# Side-chain choices for a nanobody against a Clostridium envelope glycoprotein

A methionine sits on one of the target's helices beside a valine, forming a nonpolar patch bordered by glutamates. Nearby are a helix carrying an asparagine and a tyrosine, and a loop with backbone groups available for hydrogen bonding. This site belongs to an envelope glycoprotein from Clostridium, of which the sequence shown may be a single domain.

Target: MNGRYLINLIESYCNKNGNDINKVYEKLGTYYQDSYGTNIVMEMEEKGQHDIVHYLENKGQGFIDRYVALFNQYKNELK

Starting nanobody: EVQLVESGGRLVRTGGSLRLSCAASGFTSWTLYVGWFRQAPGKEREVVAAIKVAHGDTWHADFVKGRFTISRDNAKNTVYLQMNSLKPEDTAVYYCAAVELTGGTRRERYWGQGTQVTVSS

This is the structural model for those sequences.
Amino acid sequence: MNGRYLINLIESYCNKNGNDINKVYEKLGTYYQDSYGTNIVMEMEEKGQHDIVHYLENKGQGFIDRYVALFNQYKNELK
Amino acid sequence: EVQLVESGGRLVRTGGSLRLSCAASGFTSWTLYVGWFRQAPGKEREVVAAIKVAHGDTWHADFVKGRFTISRDNAKNTVYLQMNSLKPEDTAVYYCAAVELTGGTRRERYWGQGTQVTVSS
Repeated sequence: MNGRYLINLIESYCNKNGNDINKVYEKLGTYYQDSYGTNIVMEMEEKGQHDIVHYLENKGQGFIDRYVALFNQYKNELK
Repeated sequence: EVQLVESGGRLVRTGGSLRLSCAASGFTSWTLYVGWFRQAPGKEREVVAAIKVAHGDTWHADFVKGRFTISRDNAKNTVYLQMNSLKPEDTAVYYCAAVELTGGTRRERYWGQGTQVTVSS
């Protein structure tokens, strides 16, 4: 799956449910750290990167898919 | 608008200690964290430590773990960097920065003007 798929997935969810999209992305970062051990946000800071979806695409195959899977697993708890 | 004013940088001896302060105002619900960055002459700016605004979780770069500690006084909106066991390689301009979300995926950074730390042998 690509970065546009993830963006559209989260935007559609937030529009339907009234969620704060910024809080959703923040929570996914926390879930990612819990599942994979990496603090993506601070890794981005160390590398001077400013956009999470662009970073995940450039990080390699499967990183967007990890975020999609985490979102689908926890979406009822996201706000 | 986020405003950041650093203070406390000075000359200290190797092995000494120093506490930097960052008076921060204008935070919004979009402000994720406040961090300390440093830039030595001829080097790129690098992140040193960060603290999340919402719940106070901290992060420290490996090169400062055990020596530097970030903390926040919630009542005063002031972020501190306690620097212990200072080495000459810690000599740099130290910047306070606030990082905010814009548009869901993008992070924007707001910088202070910096404070000079010089560690002599």

All structures and outcomes here are computed predictions, with none measured at the bench. Residues are numbered sequentially along each chain, without an antibody numbering scheme.

In the starting model, the binder's CDR1 touches target Asp20, Asn22 and Glu26. Binder Tyr33, Ala50 and Trp59 gather around target Met42, while CDR3 reaches from target Asn22 to the stretch around His50. Each step modifies the running best, initially the starting nanobody, and is compared with it.

## 1. Ala50Thr

Binder Ala50, in CDR2, rests its methyl group against target Met42. Replacing it with threonine is predicted to impair binding, so alanine stays. The variant has no reliable modelled pose, but a larger, partly polar side chain may fit poorly against the methionine.

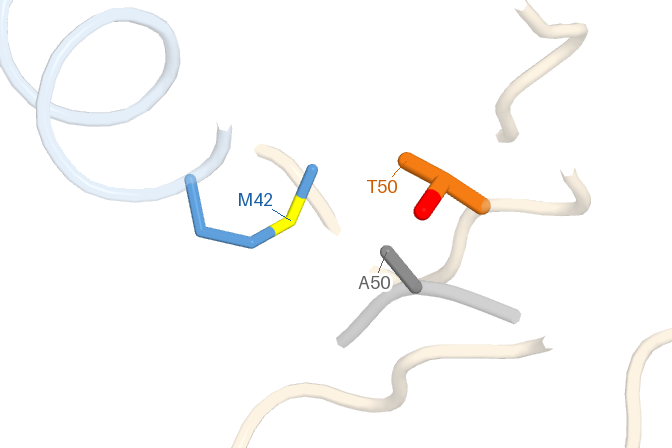
Ala50Thr beside target Met42, with the old side chain in gray, the new one in orange and target residues in blue. Only one of the repeated predictions is pictured each time, with dashes for its possible hydrogen bonds; the text counts only contacts that most of the models share.

## 2. Trp30Asn/Thr105Val

Binder Trp30, in CDR1, lies against target Asp20 and Asn22. Binder Thr105, in CDR3, touches target Tyr25, Ile52 and Val53, hydrogen-bonds to Asp51 and pairs its backbone with that of Ile52. The double replacement is superior by the score and becomes the running best.

Asn30 forms a hydrogen bond to target Asn22. Val105 keeps the packing and backbone pairing but has no hydroxyl for target Asp51. This step alone cannot assign the gain to either replacement.

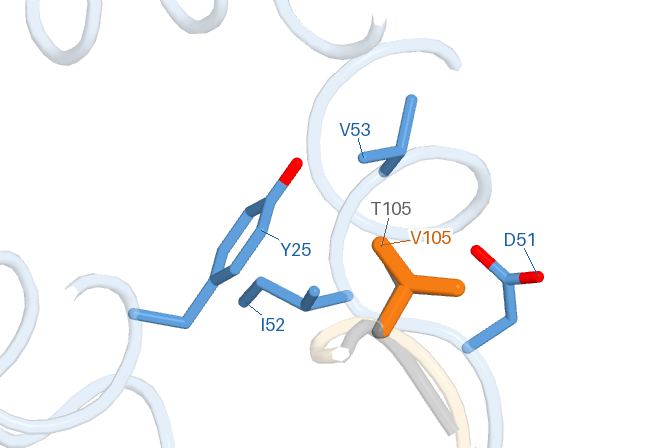
Thr105Val among target Tyr25, Asp51, Ile52 and Val53.

## 3. Trp59Ala/Gly104Val

The binder's CDR2 residue Trp59 covers target Met42 and Glu46, and its CDR3 residue Gly104 makes a backbone hydrogen bond to target Asn22. The modelled interface deteriorates sharply, and neither replacement is kept.

The variant cannot be placed on the target with confidence. Removing a broad ring could cost packing, and adding a branched side chain could crowd CDR3, but the effects cannot be separated here.

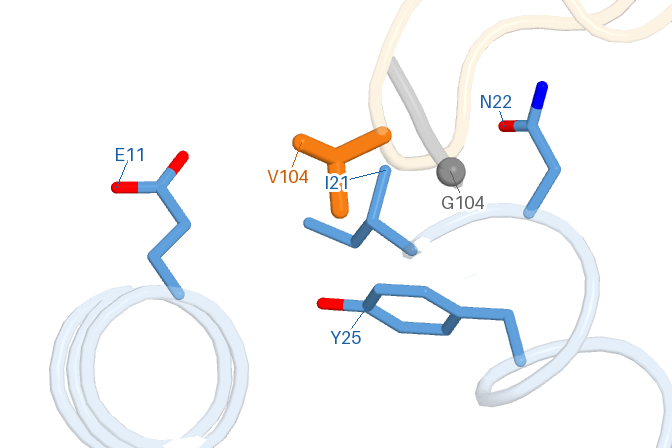
Gly104Val, with the variant laid onto the earlier design's pose, near target Glu11, Ile21, Asn22 and Tyr25.

## 4. Arg109Gln

Binder Arg109, in CDR3, forms a salt bridge with target Glu45, hydrogen-bonds to the Gln49 backbone, and both touches and hydrogen-bonds to His50. Glutamine is computed to be unfavorable, and arginine remains. No dependable pose emerges, though a shorter, neutral side chain cannot form the salt bridge and probably cannot span the same partners.

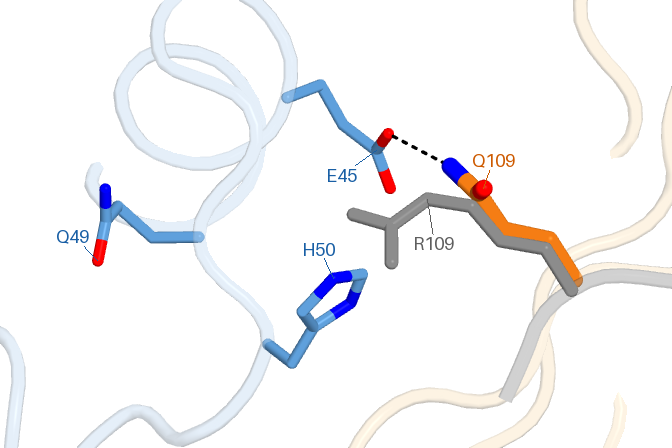
Arg109Gln with target Glu45, Gln49 and His50.

## 5. Asn30Leu/Gly104Asn

Binder Asn30 and the backbone of Gly104 both hydrogen-bond to target Asn22. With leucine and asparagine in their places, the modelled interaction gets weaker, and the running best stands. The new geometry is uncertain. Leucine's lack of a polar side chain may matter, as may the added bulk at position 104.

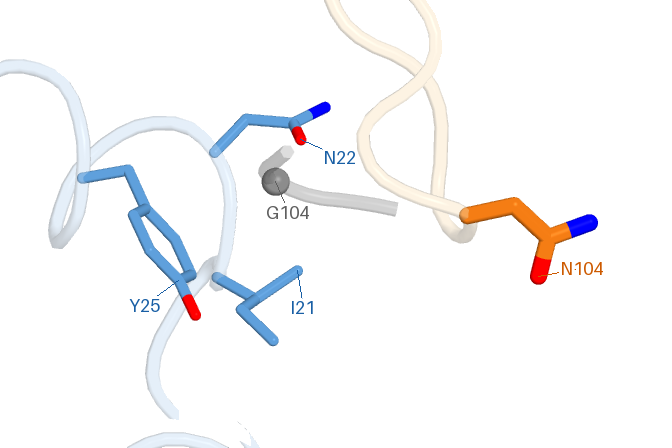
Gly104Asn, with the variant superimposed on the earlier design's pose, beside target Ile21, Asn22 and Tyr25.

## 6. Val105Thr

Binder Val105 sits against target Tyr25, Ile52 and Val53, with a backbone bond to Ile52. Returning it to threonine is predicted to improve binding, and the replacement is carried forward.

Those contacts persist, and the hydrogen bond to target Asp51 returns. Threonine has nearly the shape of valine, so its hydroxyl is the likely advantage. The running best now differs from the start only by Trp30Asn, which points to that replacement as the source of the gain in step 2.

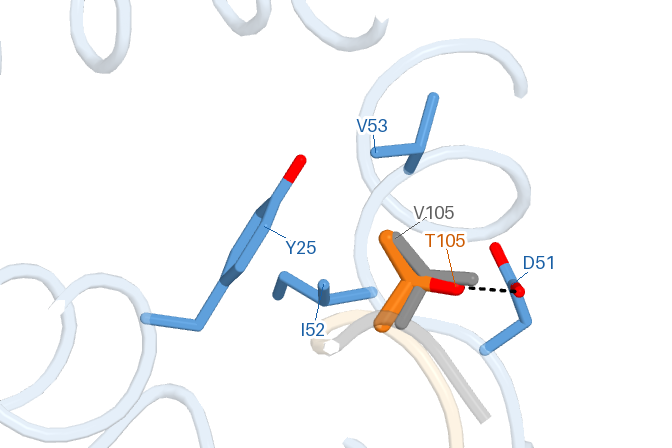
Val105Thr with target Tyr25, Asp51, Ile52 and Val53.

## 7. Thr102Ser/Gly104Tyr

In the binder's CDR3, Thr102 only grazes target Asn22, while Gly104 bonds to it through the backbone. This pair of replacements is far inferior by the score and is dropped.

Ser102 has no persistent contact, and Tyr104 leans on target Ile21 without the bond to Asn22. Binder Leu32 also loses its packing with target Glu26, as does framework Phe37 with target Glu45. The large ring may shift the binder, although the serine could contribute.

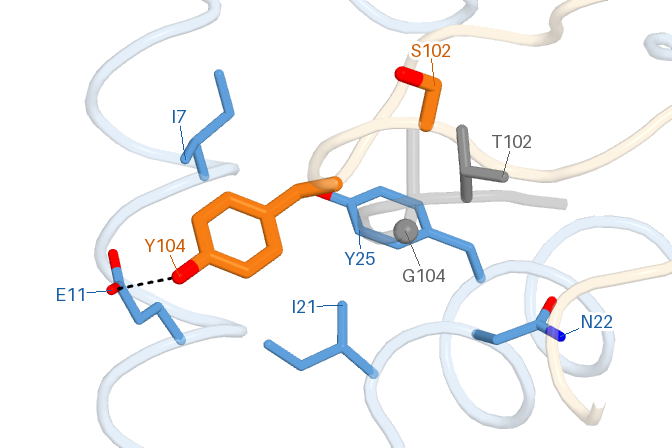
Gly104Tyr and Thr102Ser near target Ile7, Glu11, Ile21, Asn22 and Tyr25.

## 8. Gly104Ser

Binder Gly104, with its backbone bond to target Asn22, is now replaced alone. The modelled interface deteriorates, so glycine is retained.

Serine merely brushes target Glu11, Ile21, Asn22 and Tyr25. The backbone bond disappears, along with the contact between binder Phe37 and target Glu45. Since even a small side chain has this effect, the loop probably needs the close approach or unusual backbone angles that glycine allows.

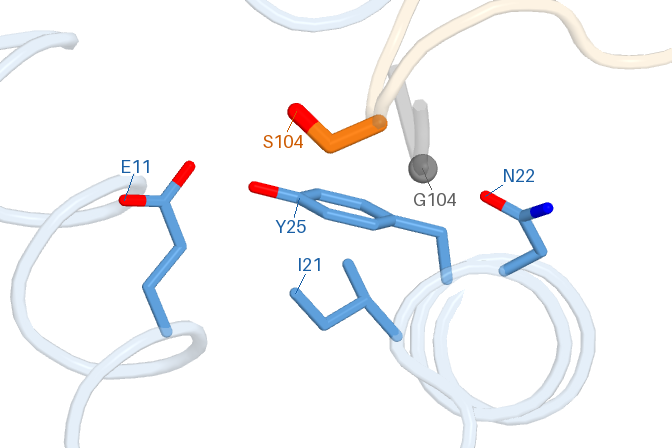
Gly104Ser among target Glu11, Ile21, Asn22 and Tyr25.

## 9. Leu101His

Binder Leu101, in CDR3, lies against target Asn22 and Glu26 and makes a backbone hydrogen bond to Asn22. Histidine is predicted to impair binding and is not adopted. It still touches Asn22 but loses the hydrogen bond and the Glu26 contact, suggesting that a flat, polar ring fits this surface less well than an aliphatic chain.

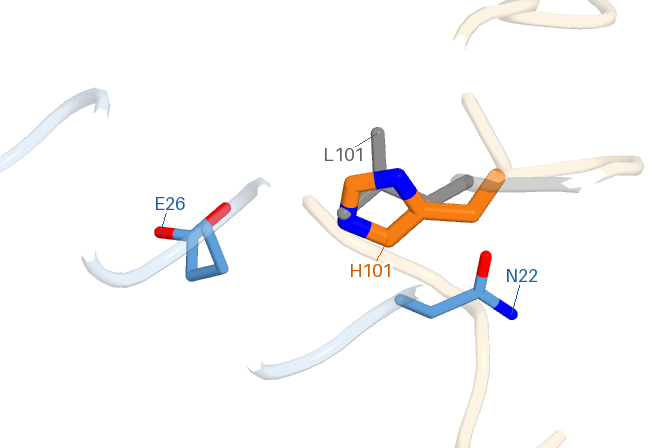
Leu101His beside target Asn22 and Glu26.

## 10. Leu32Ile

Binder Leu32, in CDR1, contacts target Glu26. Its isomer isoleucine leaves predicted binding essentially unchanged, and the running best keeps leucine. Ile32 only skims the glutamate, so close packing there seems to contribute little.

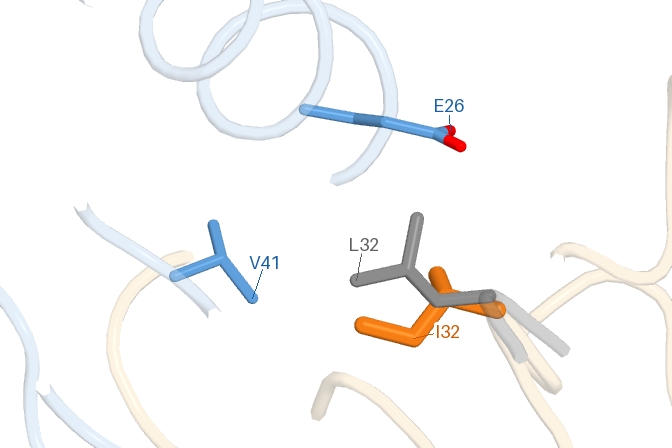
Leu32Ile with target Glu26 and Val41.

## 11. Arg107Leu

Binder Arg107, in CDR3, touches target Val41 while its backbone hydrogen-bonds with His50. With leucine, the modelled interaction gets much stronger, giving a new running best.

Leu107 keeps the Val41 contact and the backbone pairing with His50, and also reaches target Met44. Elsewhere, binder Leu101 gains contact with target Tyr25, while binder Phe37, Thr105 and Arg106 lose packing with target Glu45, Ile52 and Asp51, respectively. The likely explanation is that valine and methionine offer a nonpolar surface, which leucine can cover without the cost of partly burying a charge.

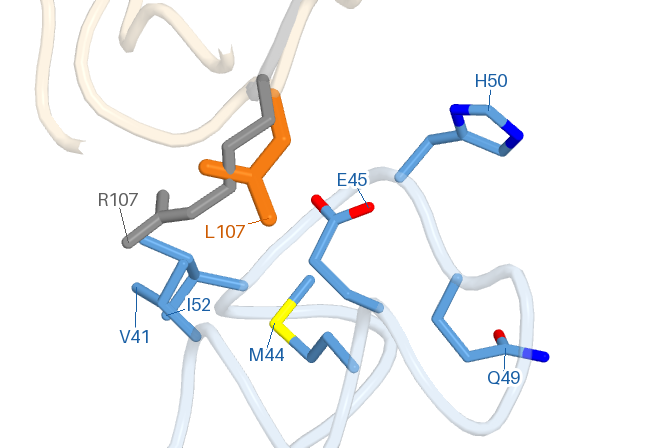
Arg107Leu among target Val41, Met44, Glu45, Gln49, His50 and Ile52.

## 12. Lys52Phe

Binder Lys52, in CDR2, donates a hydrogen bond to target Thr30. Phenylalanine is computed to be strongly unfavorable, and lysine stays.

The ring settles against target Glu26 and Met42 but cannot make that bond. Other contacts rearrange: binder Ser29 switches its backbone bond from target Lys23 to Asn22, binder Gly103 loses its bond to Asn22, and binder Ala54 gains one to Glu26. The new contacts apparently fail to repay the lost polar link and the altered seating.

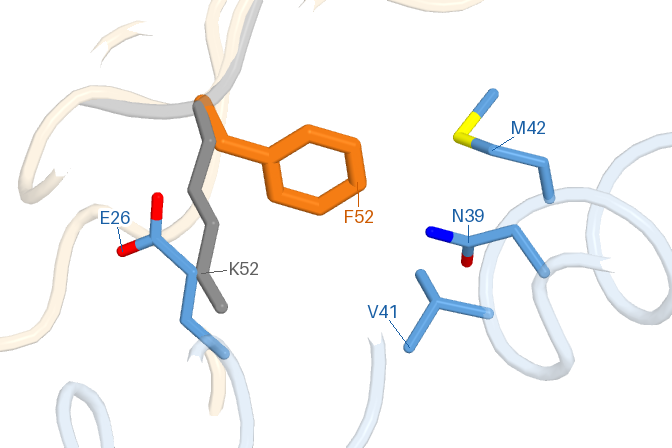
Lys52Phe, with the old binder laid onto the new pose, near target Glu26, Asn39, Val41 and Met42.

## 13. Ser29Phe/Leu107Ile

Binder Ser29, in CDR1, bonds through its backbone to target Lys23. Binder Leu107 covers target Val41 and Met44 and pairs with the His50 backbone. The variant is inferior by the score and is set aside.

All those contacts survive, and Phe29 adds packing against Lys23. Binder Phe37 regains target Glu45, while binder Arg109 no longer rests on target His50. The contacts do not clearly explain the decline, and neither replacement can be singled out.

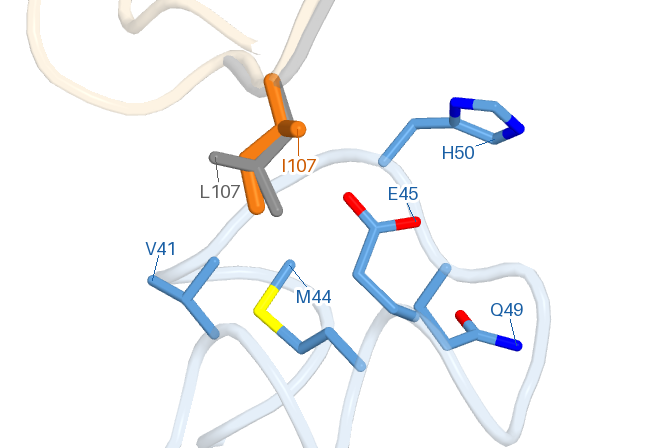
Leu107Ile with target Val41, Met44, Glu45, Gln49 and His50.

## 14. Trp59Gln

Binder Trp59 spreads its indole ring over target Met42 and Glu46. With glutamine, the modelled interaction gets weaker, so tryptophan is kept.

Gln59 touches Met42 and both contacts and hydrogen-bonds to target Asn39, but leaves Glu46. Binder Val47 picks up target Met42, and binder Arg109 again loses its packing with target His50. A broad aromatic surface seems to be worth more here than a new hydrogen bond.

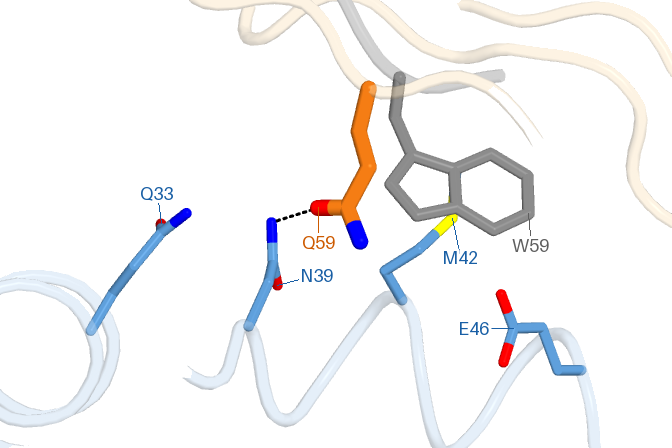
Trp59Gln near target Gln33, Asn39, Met42 and Glu46.

## 15. Lys52Arg/Trp59Val

Both replacements fall in the binder's CDR2, where Lys52 bonds to target Thr30 and Trp59 lies over target Met42 and Glu46. Together they are predicted to impair binding, leaving the running best as it is.

Arg52 preserves the Thr30 bond and adds one to target Gln33. Val59 scarcely reaches target Asn39 and loses the tryptophan's contacts, and binder Val47 parts from target Glu45. Lost packing at position 59 would agree with step 14, but the effect of arginine alone is unknown.

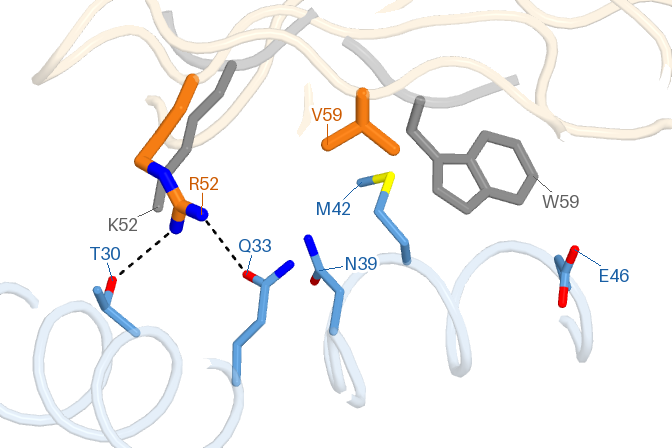
Lys52Arg and Trp59Val with target Thr30, Gln33, Asn39, Met42 and Glu46.

## 16. Gly104Arg/Thr105Val

Binder Gly104 bonds to target Asn22. Its neighbor Thr105 touches target Tyr25 and Val53 and hydrogen-bonds to Asp51 and the Ile52 backbone. The modelled interface deteriorates greatly, and both replacements are discarded.

Arg104 forms a salt bridge with target Glu11 but loses the Asn22 bond. Val105 contacts target Ile21, Tyr25 and Ile52 and makes its own backbone bond to Asn22, while giving up Asp51. Steps 6 and 8 suggest that both replacements carry a cost, which the salt bridge does not appear to offset.

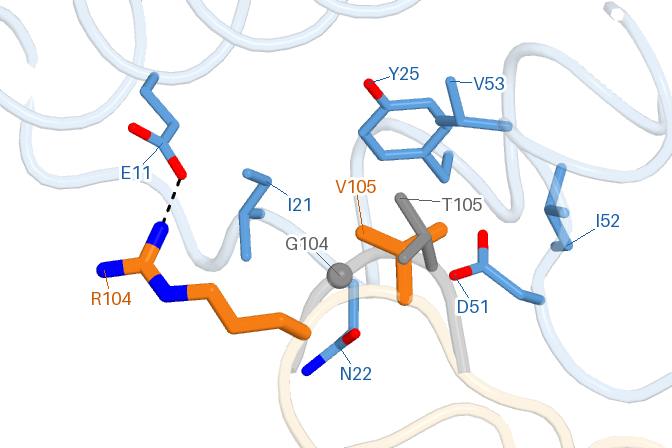
Thr105Val and Gly104Arg among target Glu11, Ile21, Asn22, Tyr25, Asp51, Ile52 and Val53.

## What this target wants from a binder

The best design overall comes from step 11. It carries Trp30Asn and Arg107Leu, has a confidently modelled interface and is far superior to the start by the score.

Final nanobody: EVQLVESGGRLVRTGGSLRLSCAASGFTSNTLYVGWFRQAPGKEREVVAAIKVAHGDTWHADFVKGRFTISRDNAKNTVYLQMNSLKPEDTAVYYCAAVELTGGTRLERYWGQGTQVTVSS

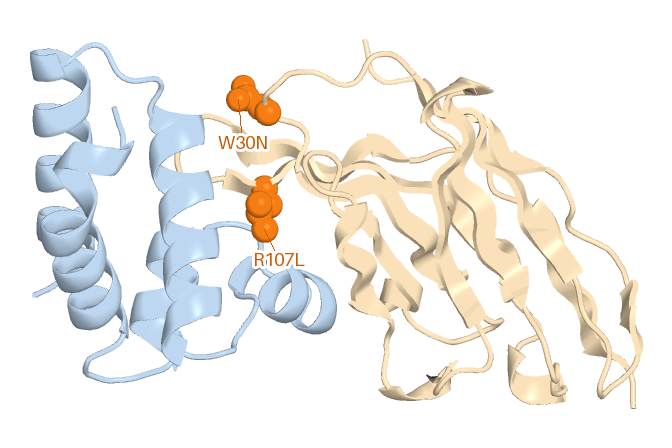
The whole final complex, with the target in pale blue, the binder in pale orange and the side chains that differ from the start as orange spheres.

The predictions favor a CDR3 whose backbone lies close to the target, with binder Gly103 and Gly104 bonding to target Asn22, and binder Thr105 and Leu107 pairing with target Ile52 and His50. Along this loop they prefer leucine at 101 against target Asn22 and Tyr25, glycine at 104, and threonine at 105 for its bond to target Asp51. They also prefer leucine at 107 over target Val41 and Met44, and arginine at 109 opposite target Glu45.

Around target Met42, the favored arrangement is a small alanine at binder position 50 and a broad tryptophan at 59. Binder Tyr33 and Val47 also contact this region but are never varied. At the polar edge, the predictions favor asparagine at binder position 30 beside target Asn22, and a hydrogen-bond donor such as lysine at 52 for target Thr30. Binder position 32 accepts leucine or isoleucine.

The predictions argue against adding a side chain at binder position 104, shrinking the ring at 59, putting phenylalanine at 52, having arginine at 107 or removing the charge at 109. They also caution against trading an established fit for a new hydrogen bond or salt bridge.